The target is a DUF2267 domain-containing protein from Halalkalicoccus.

Target sequence: MDESEFYDRVESRAEFGSEDEVLSITHATLRTLSERISEGQARDMADGQPRPIAESLTHHHGNPAEFSREEFAARIAVDDDVDADLEERDERILAVLGTLADAVGEEFSDMRNQLPGEFEELFVEAETEREIEN

Starting minibinder sequence: GSFRKFVRFKIKDGKKFYASTKPEITEEQAKELEEIFENNPLEELKEKLKEFEEKYGVKAKVVEVN

Computed backbone of the complex, before any changes:
């Protein structure tokens, strides 16, 4: 999946007011995910991805921060700096995660399995919507 | 620096808010921020947070989560 296709798929899975909003939530989500997972897992998922995607996935260096699913959404919201309502933002986060799951494949499932149950449910939701072909 | 410390607020009607500050605040300042949120109605929070920002020389960002 090239960079342009990544953004097009994110845009097809949620409502956005502009391409700038697509880019913003995509990179805010990926950078925040990089903070929550190990460097090794981040590099495994980044392998073979377009440079801007890989750079955000590997943004964080050092030990993962241990924060909840709620704080995950809060960190994205602070970083995204786009005026979207709560429901729109949550749908956009799922759109990014679902697109990442499509792009990365098996490594996404490996990453999901190392996280606490509340994260697993979030990421399974993202993958399931992808499979239903809405 | 970047926004660093995330303080979770709780409101009676089930709405959840986080605050983050730039620069990072102390644990004592974070407790004060939590008390501001807990002791004031939602409609007064914007002004109370502005007072907190001025008192400690920080910028605060508040976001709602599910």

All structures and outcomes described here are computed predictions, not measurements.

Trial 1 applies F3L/F9K/S20I to the starting design, the first reference. Binder S20, on strand 2, rests against target V78, while neither phenylalanine holds a steady contact. Predicted binding is greatly improved, and the variant becomes the reference. In a shifted pose, I20 covers target A74, R75 and V78, K9 forms a salt bridge with target E70, and L3 stays off the interface. Fuller burial of a nonpolar helical patch and the added charge pair are both plausible contributors.

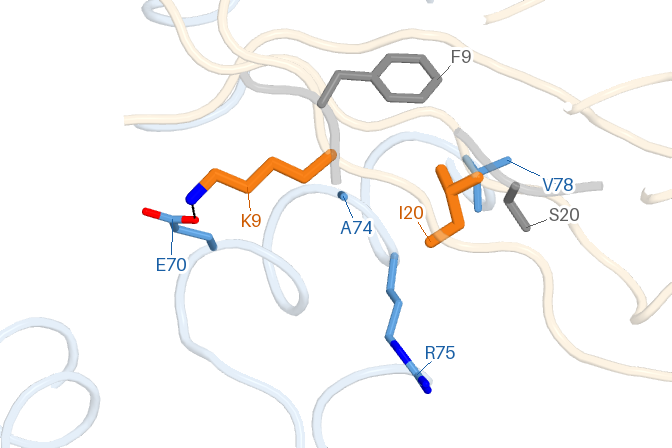
S20I and F9K are shown with target E70, A74, R75 and V78, with old side chains in gray, new ones in orange and target residues in blue. Each close-up shows one of several predicted models, with close polar atoms joined by dashes; only those that persist from model to model count as bonds in the text.

Trial 2 introduces K5Q/V7R. Binder K5 lies in a loop against the like-charged target R75, and V7, on strand 1, touches target E71. The variant is far inferior by the score. Q5 loses contact, and R7 gains a salt bridge to E71 but sits close to R75. Repulsion there and the lost packing may outweigh the new pair.

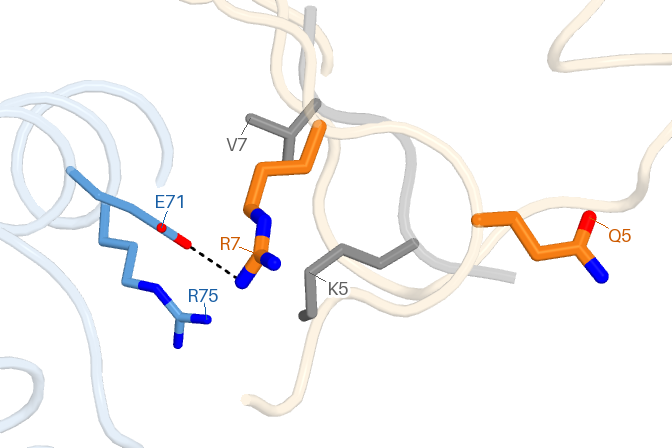
K5Q and V7R appear beside target E71 and R75, with the old binder laid onto the new pose.

In trial 3, V63T/N66Q changes a strand 3 valine that contacts target A74 and A77, and the terminal asparagine, which touches target L86 and hydrogen-bonds to D90. Predicted binding is sharply reduced, and no reliable pose emerges. A hydroxyl may be poorly suited to the two alanines, although the substitutions are not tested separately.

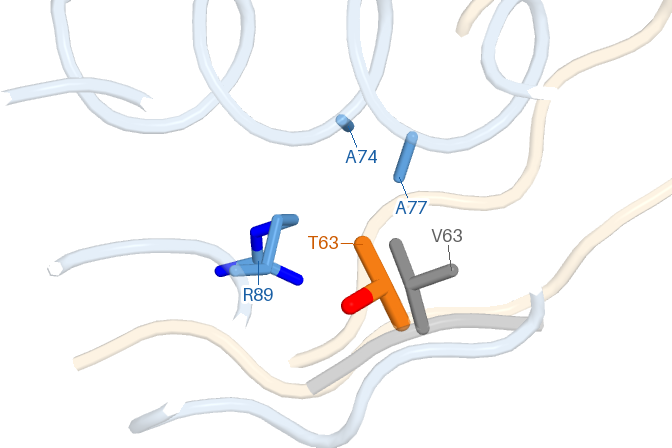
V63T is shown with target A74, A77 and R89, with the variant laid onto the earlier pose.

Trial 4, R8K/V63T/N66Q, adds to the same pair a substitution at binder R8, which has no steady contact in the reference. This variant is also far inferior by the score. T63 still meets both alanines, Q66 only grazes the target, and K8 makes no lasting contact. Binder Y18, K59 and K61 each lose a hydrogen bond, suggesting a looser fit across the interface.

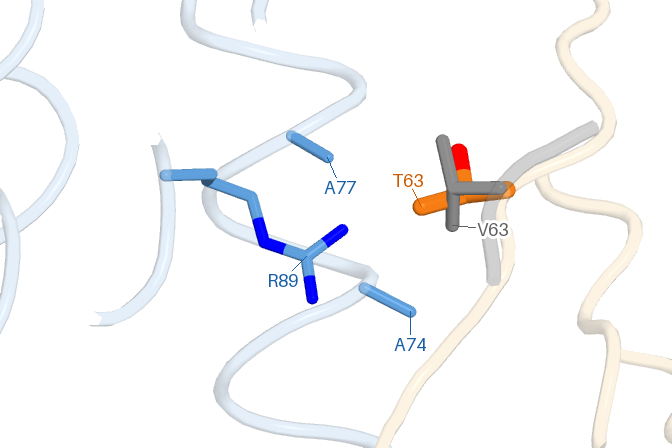
V63T is shown with target A74, A77 and R89.

Trial 5 tests V7P/V65L, where binder V7 touches target E71 and loop residue V65 touches target E70. A large reduction in predicted binding follows, and the binder cannot be placed with confidence. Proline lacks a backbone amide hydrogen and may disturb strand 1, while leucine may crowd the target helix.

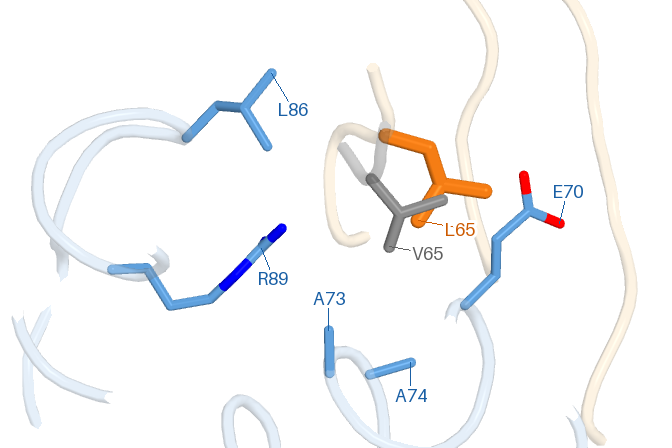
V65L appears with target E70, A73, A74, L86 and R89.

Trial 6 combines K5Q/K9E/A60R. Binder K5 lies against target R75, K9 pairs with target E70, and A60, on strand 3, brushes target V78. By the score, the result is far inferior. Q5 hydrogen-bonds to the R75 backbone, but E9 and R60 find no steady partner, and binder K22 loses its salt bridge to target D79. Reversing a charge near E70 is a likely part of the cost.

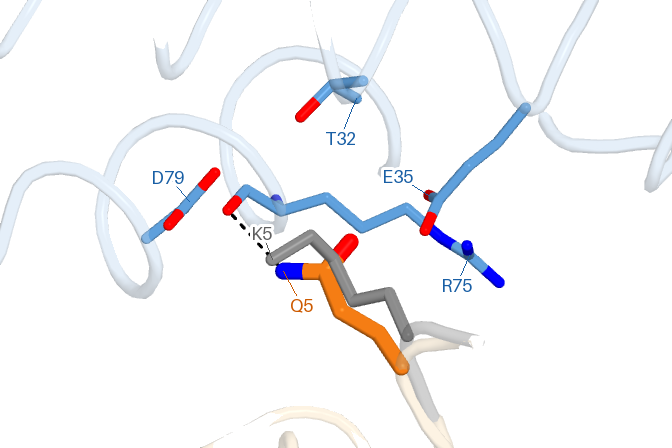
K5Q is shown with target T32, E35, R75 and D79, with the old binder laid onto the new pose.

Trial 7, I20K/A60V, replaces the isoleucine covering target A74, R75 and V78 and the alanine at the edge of V78. Predicted binding is greatly reduced, with no dependable pose. Lysine would bring a positive charge onto a nonpolar patch beside R75, a probable penalty, though the bulkier V60 may contribute.

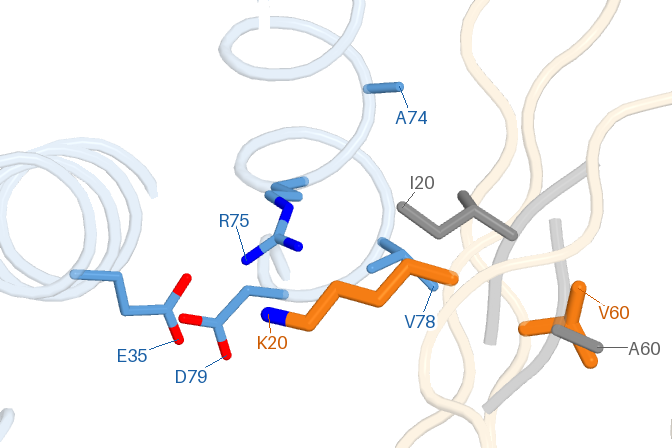
I20K and A60V appear with target E35, A74, R75, V78 and D79, with the variant laid onto the earlier pose.

Trial 8 makes T21I/K46N. Binder T21, on strand 2, grazes target V78, and K46, on helix 2, forms a salt bridge with target D83. Predicted binding is reduced. Neither new residue keeps a steady contact, and binder K5 and K22 lose some packing. Removing a positive partner for the target's acidic loop may account for part of the decline.

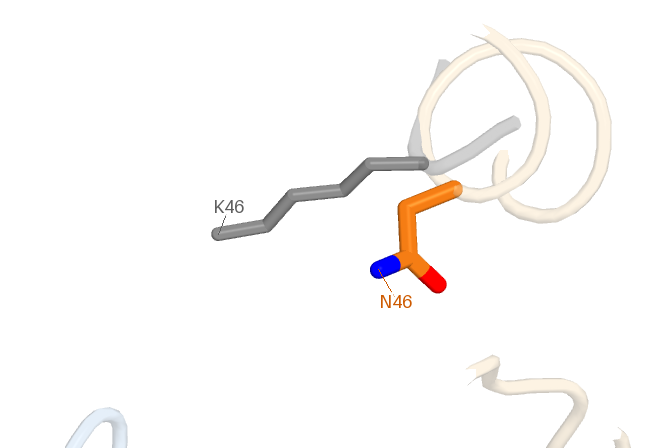
K46N is shown with the old binder laid onto the new pose and no target residue near enough to draw.

In trial 9, A60L/V65L enlarges two binder residues, the first in marginal contact with target V78 and the second against target E70. The variant is far inferior by the score and has no reliable pose. Crowding is a reasonable guess, since both variants carrying L65 fare badly, but neither isolates it.

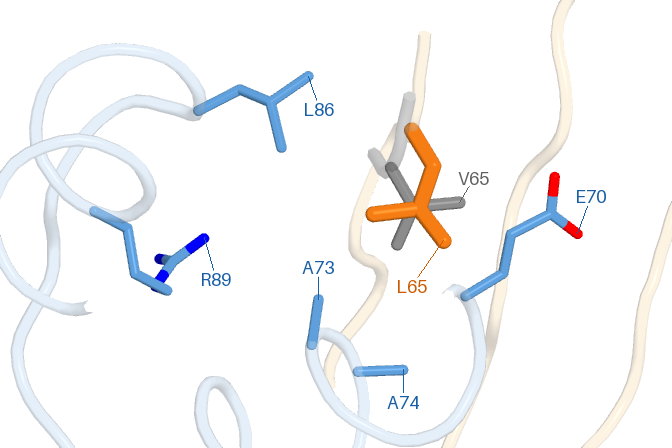
V65L is shown with target E70, A73, A74, L86 and R89.

Trial 10 alters strand 2 with K16E/Y18F. Binder K16 forms a salt bridge with target E70, while Y18 hydrogen-bonds to that glutamate and lies across target E70, E71 and A74. Predicted binding is strongly reduced. F18 keeps the ring packing without the hydrogen bond, E16 disengages, and the bridge from binder K9 also disappears. E70 thus loses its polar partners, which probably explains the drop.

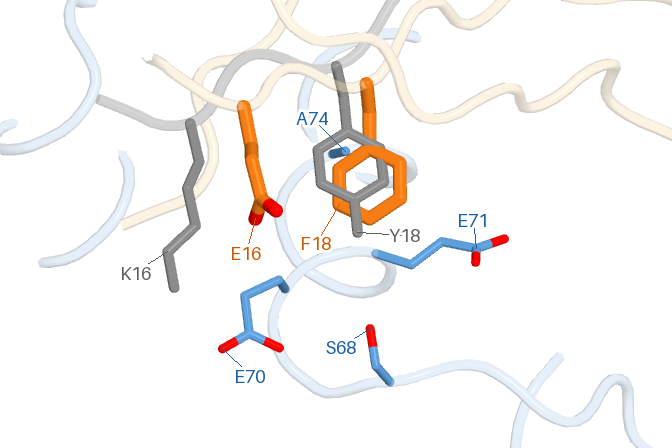
Y18F and K16E appear with target S68, E70, E71 and A74.

Trial 11 tests P23D/N66Q. Binder loop residue P23 has no steady contact, and N66 engages target L86 and D90. The variant is superior by the score and replaces the trial 1 design as the reference. D23 stays off the interface, and Q66 keeps the asparagine's contacts. Binder K59 moves a hydrogen bond from the backbone of target D79 to that of D80, and binder K22 no longer lies near the like-charged target R31. These indirect changes may help, but the substituted residues' own contacts do not explain the gain.

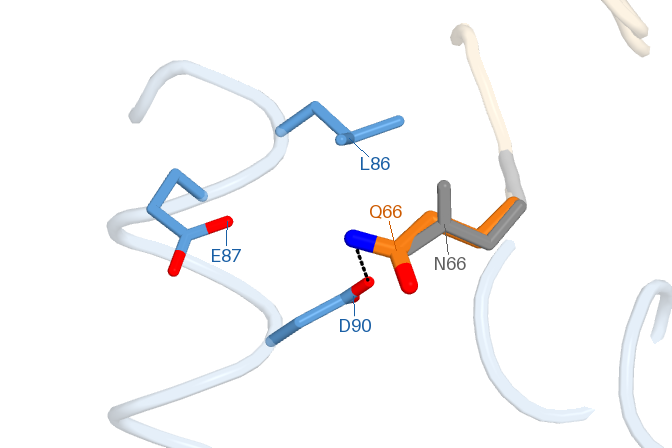
N66Q is shown with target L86, E87 and D90.

Trial 12, R8K/E24P, changes a strand 1 residue and a loop residue, neither in steady contact with the target. Predicted binding is improved, and this design becomes the reference. Both new residues remain off the interface, while binder K61 gains packing against target A77 and a hydrogen bond to the V82 backbone. Proline may stiffen the loop in a useful shape. With R8K and N66Q now each present in an improved design, V63T is the likeliest liability in trials 3 and 4.

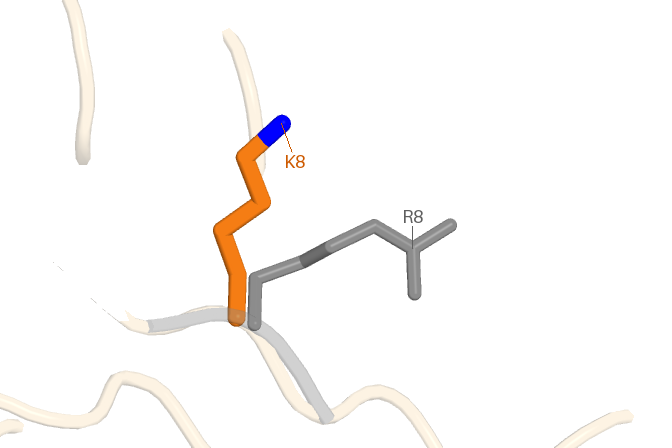
R8K is shown with no target residue near enough to draw.

Trial 13 applies K22M/A60V/K61Y. Binder loop residue K22 touches target V78 and pairs with D79, and A60 skims V78. Binder K61, on strand 3, lies along target A77 and V78 and hydrogen-bonds to the backbones of A77, D80 and V82. Predicted binding is greatly reduced, leaving no trustworthy pose. Methionine cannot form the salt bridge, and tyrosine is unlikely to reproduce lysine's bonds to the carbonyls around the helix end.

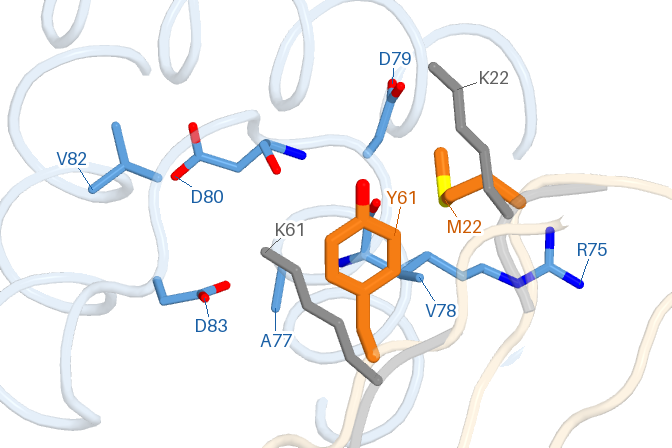
K61Y and K22M appear with target R75, A77, V78, D79, D80, V82 and D83, with the variant laid onto the earlier pose.

Trial 14, K22M/K61R/E64D, changes the same two lysines along with binder E64, which touches target L86 and makes a backbone hydrogen bond to R89. The outcome is again far inferior by the score, and the pose is unresolved. Keeping a positive charge at position 61 is not sufficient in this combination. Arginine's broader tip, the missing charge at 22 and the shorter side chain at 64 could each be responsible.

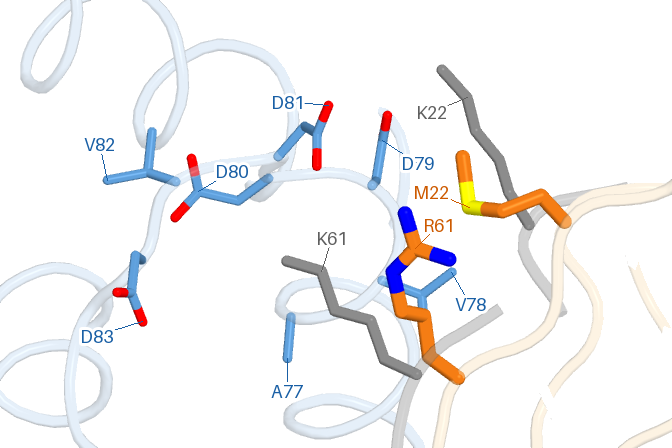
K61R and K22M are shown with target A77, V78, D79, D80, D81, V82 and D83.

In trial 15, I20V/V63M shortens the binder residue over target A74, R75 and V78 and lengthens the one over A74 and A77. Predicted binding is reduced. V20 no longer reaches R75, and M63 meets the same alanines without gaining a partner. Binder K22 and V65 also lose packing, suggesting that side-chain shape matters here as well as hydrophobicity.

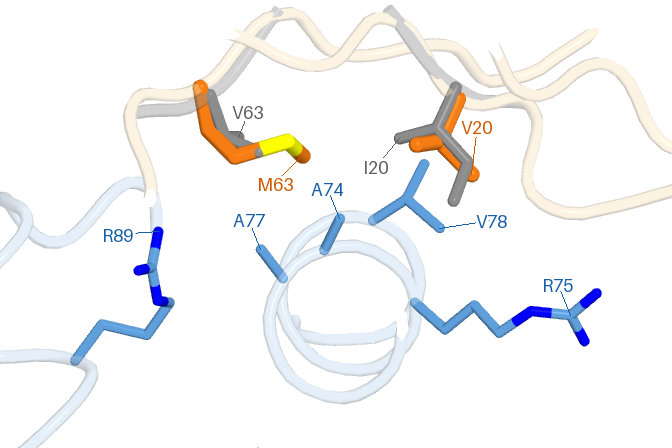
V63M and I20V appear with target A74, R75, A77, V78 and R89.

Trial 16 introduces K9T/I20L, at the lysine paired with target E70 and the isoleucine over target A74, R75 and V78. The score places it as inferior to the reference. L20 keeps those partners, whereas T9 makes no steady contact and binder V65 leaves A74. The missing salt bridge is the most evident cause, though leucine's different branching may also matter.

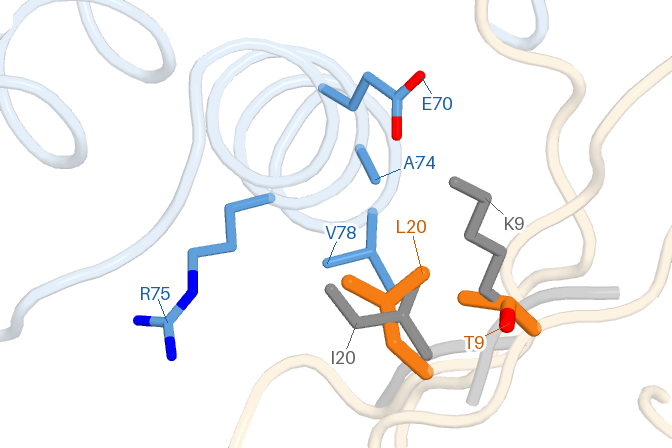
I20L and K9T are shown with target E70, A74, R75 and V78.

Trial 17 makes K22Q/V63A, where binder K22 contacts target V78 and D79, and V63 covers target A74 and A77. Predicted binding is sharply reduced. Q22 keeps V78 but loses the salt bridge to D79, and A63 scarcely reaches the helix. Binder K59 and K61 rearrange, each giving up a hydrogen bond to the target backbone. Lost charge pairing and thinner packing are both probable costs.

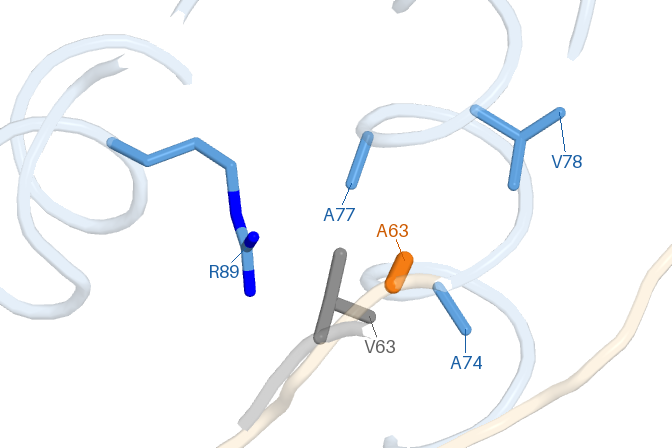
V63A appears with target A74, A77, V78 and R89.

The best design is that of trial 12, carrying F3L/R8K/F9K/S20I/P23D/E24P/N66Q. It is far superior to the start by the score, and its interface is predicted with confidence.

Final sequence: GSLRKFVKKKIKDGKKFYAITKDPITEEQAKELEEIFENNPLEELKEKLKEFEEKYGVKAKVVEVQ

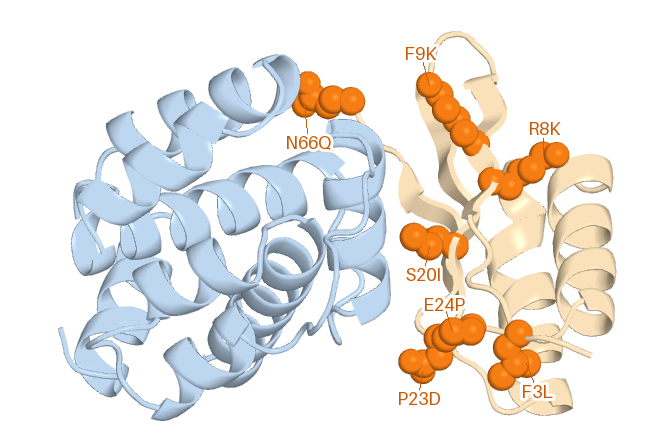
The final complex is shown with the target in pale blue, the binder in pale orange and the side chains that differ from the start as orange spheres.

The predictions favor a binder that covers the nonpolar helical patch of target A74, A77 and V78 and offers positive charges to the acidic groups at either end. In the center, the preferred binder residues are the β-branched I20 and V63, with V7 and V65 extending the packing along the helix and E64 meeting target L86 and R89. At one end, target E70 is best served by binder K9, K16 and the hydroxyl of Y18. At the other, binder K22 and K59 pair with target D79 and D81, while K61 bonds to the target backbone.

The predictions disfavor variants with polar, charged or resized side chains at binder positions 20 and 63, acidic residues facing target E70, or replacements for the salt-bridging lysines and K61. Arginine or proline at binder position 7, glutamine at 5 and extra bulk at 60 or 65 also accompany large predicted losses. Because every trial combines substitutions, these preferences for individual positions remain inferences.